# Shaping a helical minibinder against acyl carrier protein

The target is a bacterial acyl carrier protein, a small acidic protein that carries growing chains during fatty acid synthesis. The site centers on one helix and its neighboring loops, where exposed hydrophobic side chains lie among aspartates and glutamates.

Target sequence: MGTEILAIRVKRVISEVLGVPEYEVTDEAIFVEDLGADSLDIVELVMALEEEFDHDVPENSLADLRTVGDVVNYLTSHKDSL

The starting binder, 81 residues long: SNLLADLADLSLEDQIFLREIAKSALRRVYRAFGDGFDEEAARRFIRRYVKRRLPPEEEIVDRMEDLIMRQFERRLRKRRQ

Structure prediction before any mutation:
């Protein structure tokens, strides 16, 4: 899957889960500070991404996913598992 | 205690714990209701499941119920698409 298409799908899931317009979902956006996510929103977002991409996110990776770009980069790095 | 504030600022360990409960609940509700969706029955099943495993805080139970229900609906949509 190309990185460009993967990023579009990621941002659409984020927009759906967090209830924010897609134009706010930039690579630099911080889930908590910029998109208004609380701790449970992060739990829901990770589960939604796991479902969308058929990929389980390990517990030790959760702390590293603070921005939209972090998620895109993570999933790009693990695309062989997709 | 600051029960409501604690929900908004969960530790990573608590987030992992809640995620595992949510994933377990999702598997169970999907098994029970995945072929014949009944929103009210599925929601009651989810609420009972989480109430047995979470502190008796209405806000966290309500939030987890809604979260799990939304993920259940997402899985149903994905199966049909």

Every structure and outcome here comes from computation, with nothing measured in an assay. Each step makes several substitutions in the working design, the best binder so far.

## The Met47 patch and the Ser39 edge

The first step is L7F/K23Y, and its predicted binding falls far below the starting design's. No reliable complex emerges. The binder's Leu7 had rested on target Leu40, while Lys23 lay against Met47 and paired with Glu50. Tyrosine cannot form that salt bridge, though either substitution could be responsible.

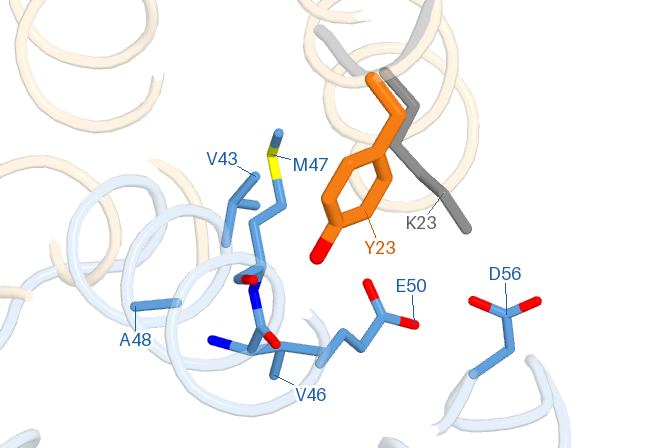
K23Y overlaid on the earlier pose near target Met47 and Glu50, with the old side chain gray, the new one orange and target residues blue. Only one of the repeated predictions is pictured each time, with dashes for its possible hydrogen bonds; only those that persist from model to model count as bonds in the text.

For the binder carrying A8N/L10H/Q71W/K78H, association is predicted to be disfavored. The new Trp71 spreads over target Glu44, Met47, Ala48 and Glu51, but lacks the glutamine's hydrogen bond to the Ala48 backbone. His10 lets go of target Ser39 and Leu40, and His78 loses the lysine's salt bridge to Asp54. These losses may outweigh the added packing.

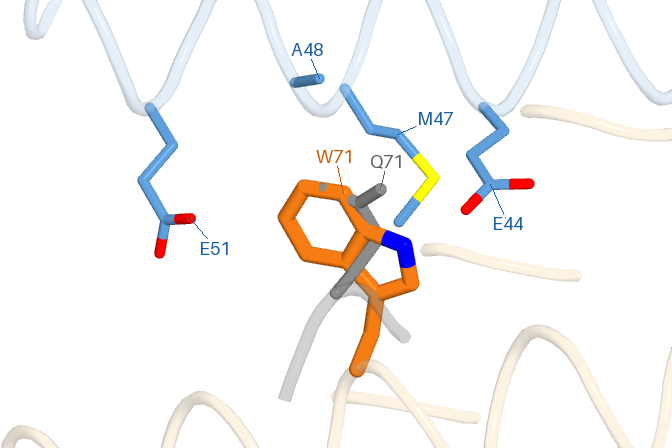
Q71W beside target Glu44, Met47, Ala48 and Glu51.

With L10M/L26Y/R70K/R75V, the modelled binder associates far less readily than the working design. Met10 keeps contact with target Ser39 but not Leu40, and Tyr26 only grazes the surface. Binder positions 70 and 75 lose their salt bridges to Glu44 and Glu51, plausibly a serious cost on so acidic a target.

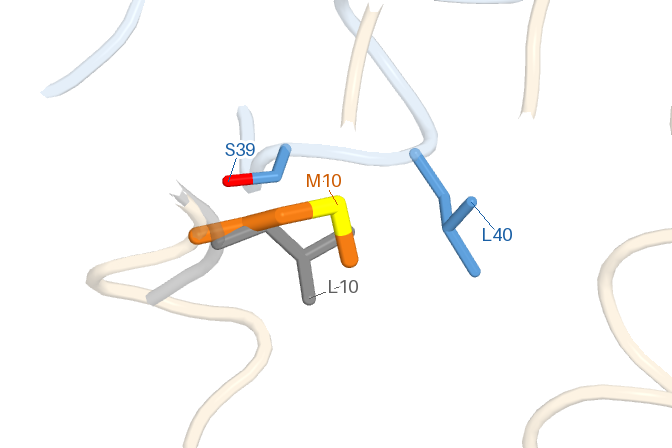
L10M near target Ser39 and Leu40.

The A8Y/L10V/R19K/R70L variant underperforms in predicted binding. Lys19 reproduces the arginine's contacts, including the salt bridge to target Glu50. Likelier culprits are Val10, which loses steady contact with the target, and Leu70, which has no charge to offer Glu44.

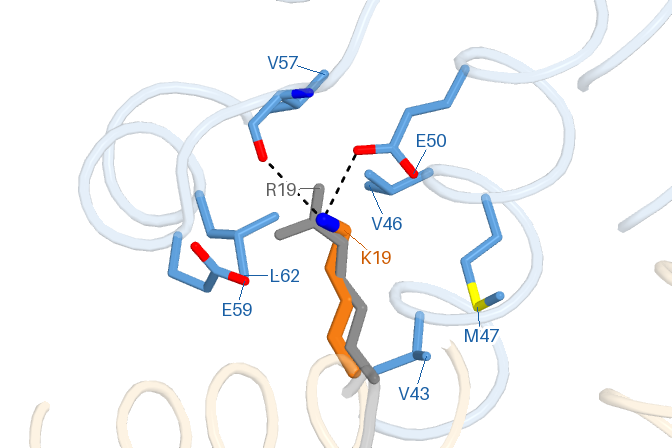
R19K among target Val43, Val46, Met47, Glu50 and Val57.

## Helix 3 and the flanks of helix 1

Next comes A8Q/L67F/R74W/K78A, whose computed association is strongly disfavored, with no dependable pose. The substitutions remove the binder's salt bridges from Arg74 to target Glu16 and from Lys78 to Asp54, and put a ring where Leu67 met Glu44. Lost charge and added bulk could both matter.

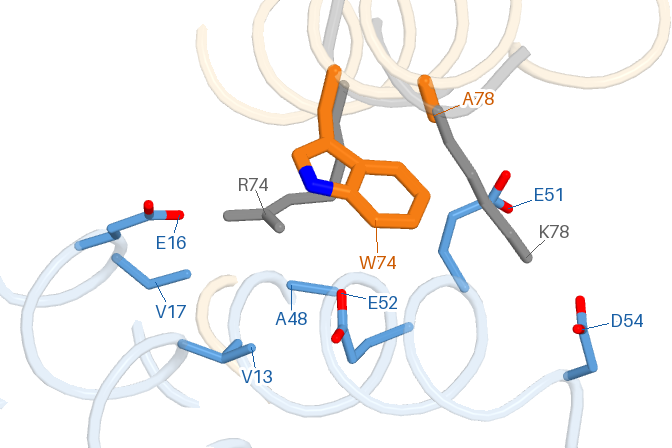
R74W and K78A overlaid on the earlier pose near target Glu16, Glu51 and Asp54.

The E20N/I68T variant is expected to associate about as readily as the working design. The binder's Glu20 had sat near target Glu59, like charge against like, and asparagine forms a hydrogen bond there instead. Position 68 has no steady contact either way. The tidier chemistry brings no clear gain, so the starting design stays.

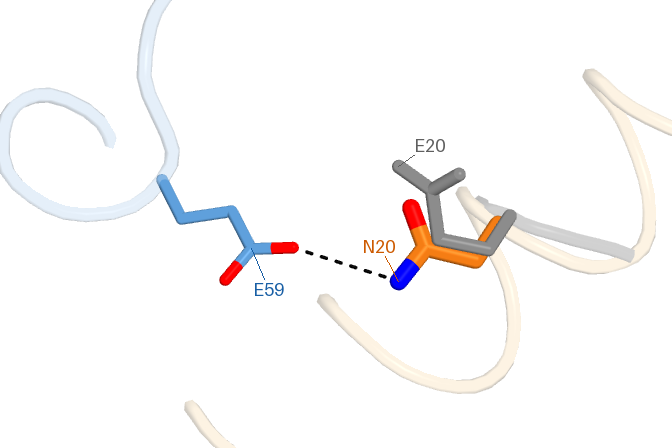
E20N beside target Glu59.

Predicted binding of the L4F/Q15T variant outperforms the starting design's, and it becomes the working design. The substituted residues explain little: Phe4 makes no lasting target contact, and Thr15 only brushes Ser39 and Val43, where glutamine had packed. Elsewhere, binder Leu26 gains contact with target Met47, and Met64 and Leu67 with Leu40. A smaller residue at 15 may let the helices settle differently, but its effect cannot be separated from that of Phe4.

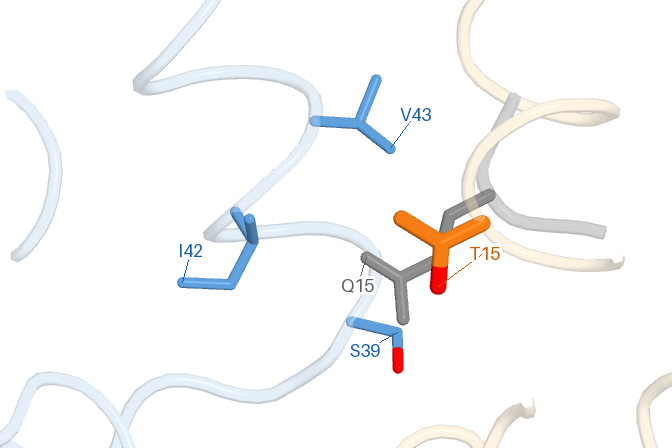
Q15T near target Ser39, Ile42 and Val43.

For A22V/L26K/I60L/L67E, modelled association is heavily disfavored, and the binder cannot be placed with confidence. Its Ala22 and Leu26 had covered target Met47, and Leu67 had touched Leu40 and Glu44. Putting charges on these hydrophobic contacts, especially a glutamate beside Glu44, is a plausible cause.

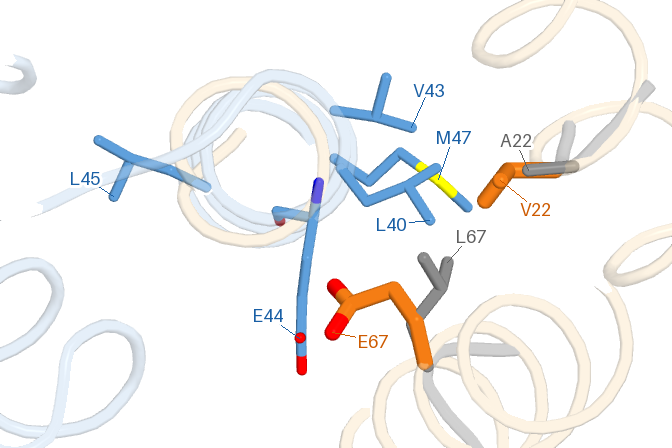
L67E and A22V overlaid on the earlier pose near target Leu40, Glu44 and Met47.

The E20R/L26F/R28A/G36D variant is predicted to associate more readily, and all four substitutions carry forward. Arg20 turns the like-charge encounter with target Glu59 into a salt bridge, while Phe26 keeps a hydrophobic contact with Met47. Binder positions 28 and 36 stay off the interface. Elsewhere, binder Leu12 picks up target Leu62 and Ala63, and Thr15 hydrogen-bonds to Ser39. Charge reversal is an appealing explanation, though it is not tested alone.

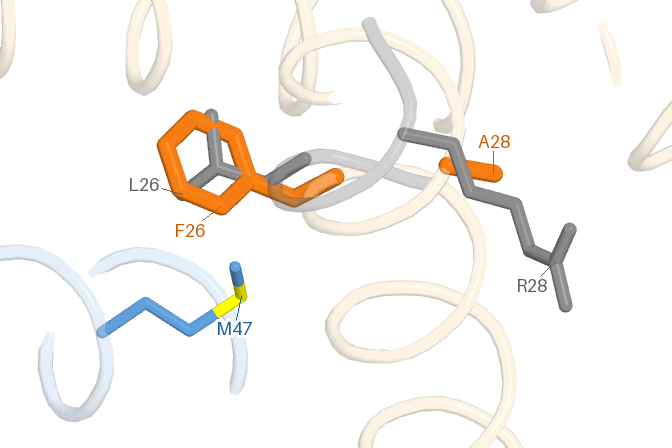
L26F and R28A, with target Met47.

## Around Ile42, Val43 and Ala48

Computed binding of L10F/R19K parallels that of the working design, which is kept. Phe10 trades target Ser39 for Val32 and Ile42, while its binder neighbors Asp9 and Ser11 hydrogen-bond to Ser39. Lys19 again retains the Glu50 salt bridge and the hydrogen bond to the Val57 backbone, suggesting that either long, positive side chain can serve.

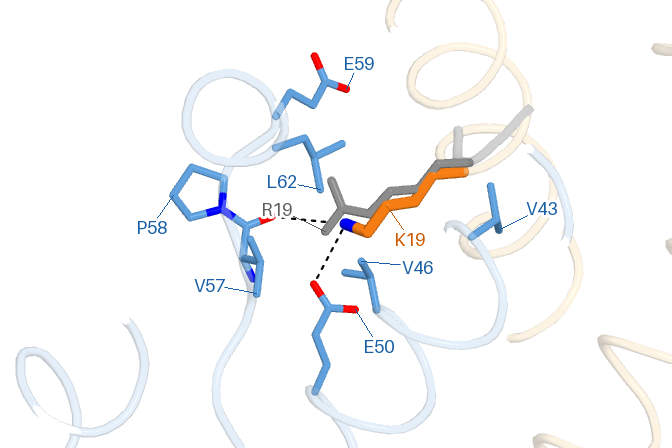
R19K near target Val43, Val46, Glu50 and Val57.

With I16K/Q71L, predicted association is on par with the working design, and neither substitution is adopted. Lys16 lies against target Glu59 without forming a salt bridge. Leu71 gives up a hydrogen bond to the Met47 backbone but packs on both Met47 and Ala48, which may be an even trade.

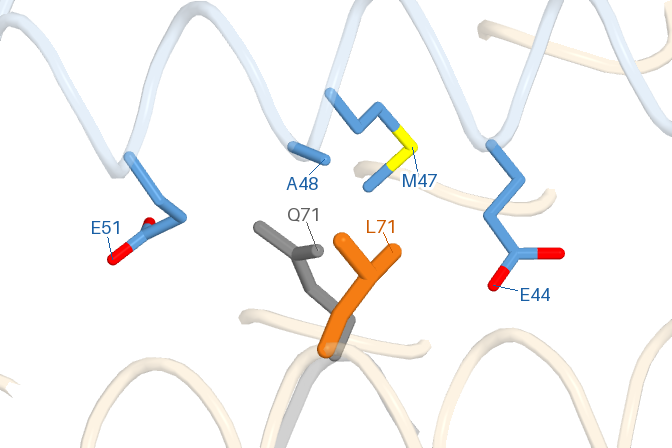
Q71L beside target Glu44, Met47, Ala48 and Glu51.

The T15I/R52E variant is modelled to associate just as readily, leaving the working design unchanged. Ile15 replaces the threonine's hydrogen bond to target Ser39 with packing and still touches Ile42. Binder position 52 makes no steady target contact, which may be why its charge reversal is tolerated.

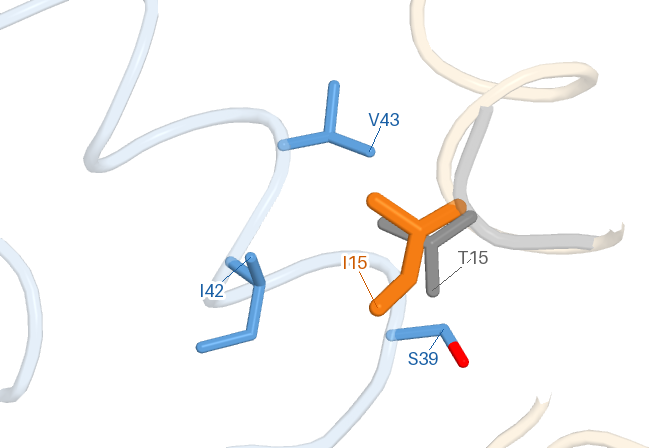
T15I near target Ser39, Ile42 and Val43.

Expected binding of R19W/Q71V also matches the working design, so it is set aside. Trp19 loses the links to target Glu50 and Val57 but covers Val43, Val46, Glu59 and Leu62, while Val71 keeps contact with Met47. Broad packing at binder position 19 can apparently stand in for charge.

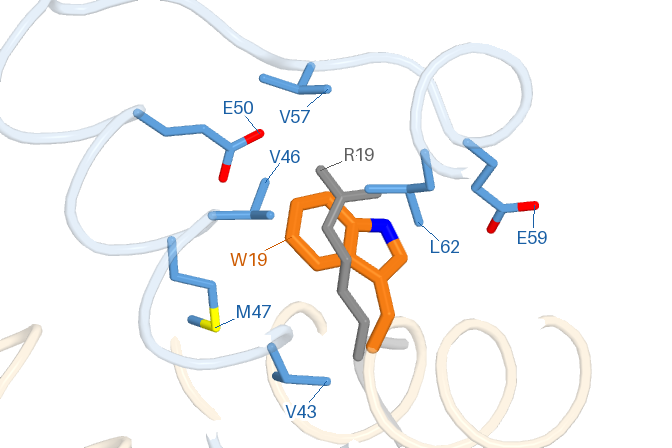
R19W among target Val43, Val46, Glu50, Glu59 and Leu62.

## Leu40 and the surrounding acids

For L7R/K23N/R63W/L67Y, association is predicted to be strongly disfavored, and no convincing complex forms. Binder Leu7, Arg63 and Leu67 had all touched target Leu40. The step changes that whole cluster and removes the charges that paired with Asp38, Asp41 and Glu50, so blame cannot be narrowed to one position.

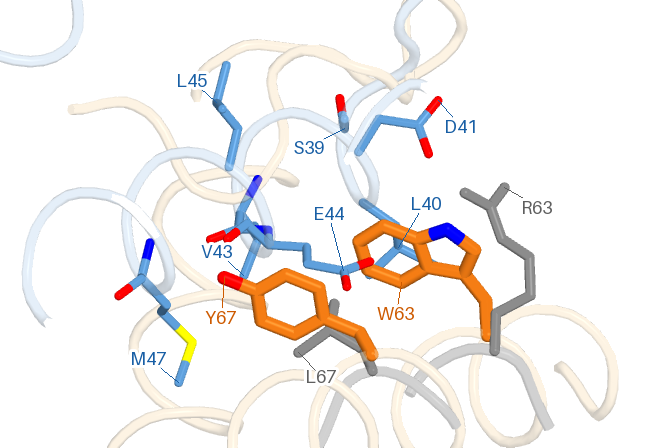
R63W and L67Y overlaid on the earlier pose near target Leu40, Asp41 and Glu44.

The L7A/R20F/A22Q/R63Q variant is computed to associate far less readily, again without a trustworthy pose. Alanine offers target Leu40 less surface than the binder's Leu7 did, and glutamine may crowd Met47 where Ala22 fitted. Both arginines go too, removing the partners of target Glu59, Asp38 and Asp41.

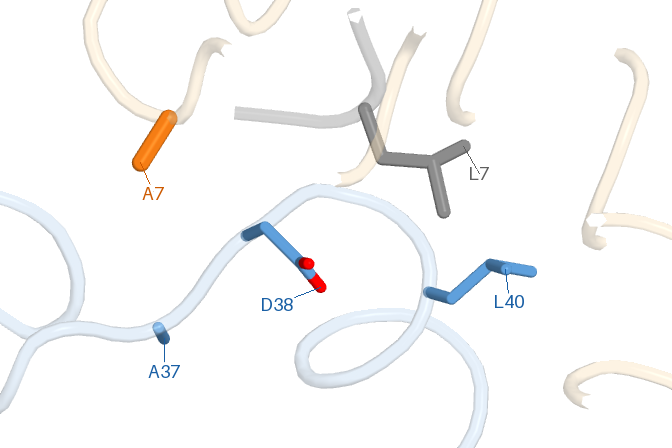
L7A overlaid on the earlier pose near target Ala37, Asp38 and Leu40.

Predicted binding of I16A/R70K underperforms the working design. Ala16 contacts target Glu59, which isoleucine had only skimmed, but Lys70 loses the salt bridge to Glu44, and binder Phe26 slips off Met47. Every replacement of Arg70 has lost that bridge and ranked lower, suggesting that arginine's reach matters, although other substitutions always came with it.

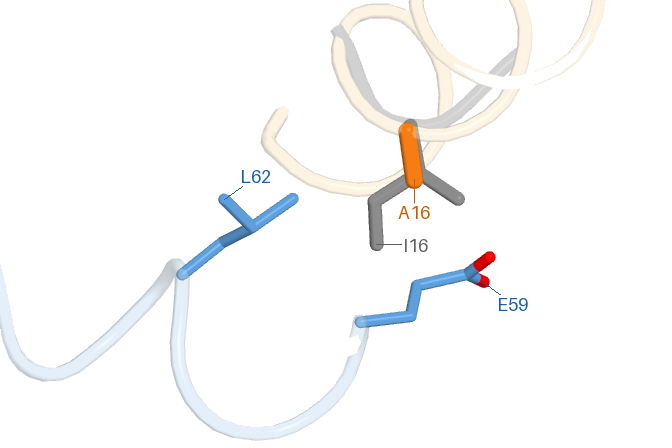
I16A near target Glu59 and Leu62.

## What this target wants

The best design carries L4F/Q15T/E20R/L26F/R28A/G36D, ranks above the start and has a confidently predicted interface.

Its sequence: SNLFADLADLSLEDTIFLRRIAKSAFRAVYRAFGDDFDEEAARRFIRRYVKRRLPPEEEIVDRMEDLIMRQFERRLRKRRQ

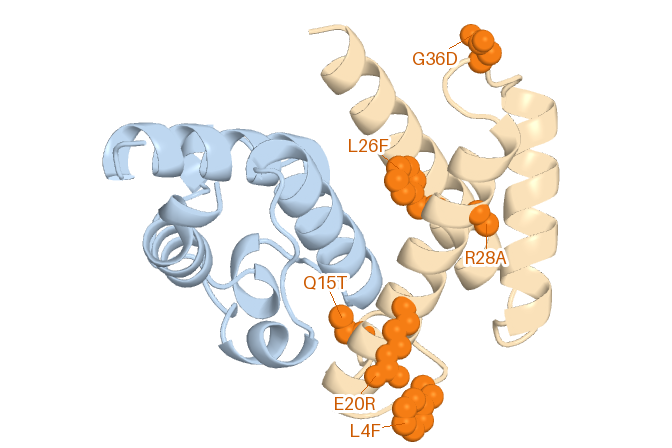
The final complex, with the target pale blue, the binder pale orange and side chains that differ from the start as orange spheres.

The predictions favor two hydrophobic patches edged with positive charge. Binder Leu7, Leu18, Met64 and Leu67 surround target Leu40, while small Ala22, Phe26 and the stem of Lys23 cover Met47. Around them, the binder's Arg63 pairs with target Asp38 and Asp41, Arg70 and Arg74 with Glu44, Arg19 and Lys23 with Glu50, Arg75 and Lys78 with the Glu51 and Asp54 region, and Arg20 with Glu59.

There is modelled room for variety at binder position 15 (threonine or isoleucine), 19 (arginine, lysine or tryptophan) and 71 (glutamine, leucine or valine). The predictions argue against stripping positive charges from helix 3, swapping Arg70 even for lysine, or placing acids opposite the target's own. They also favor keeping Leu7, Ala22, Lys23, Arg63 and Leu67: every variant that changed one of them lost its reliable pose, though none changed one alone.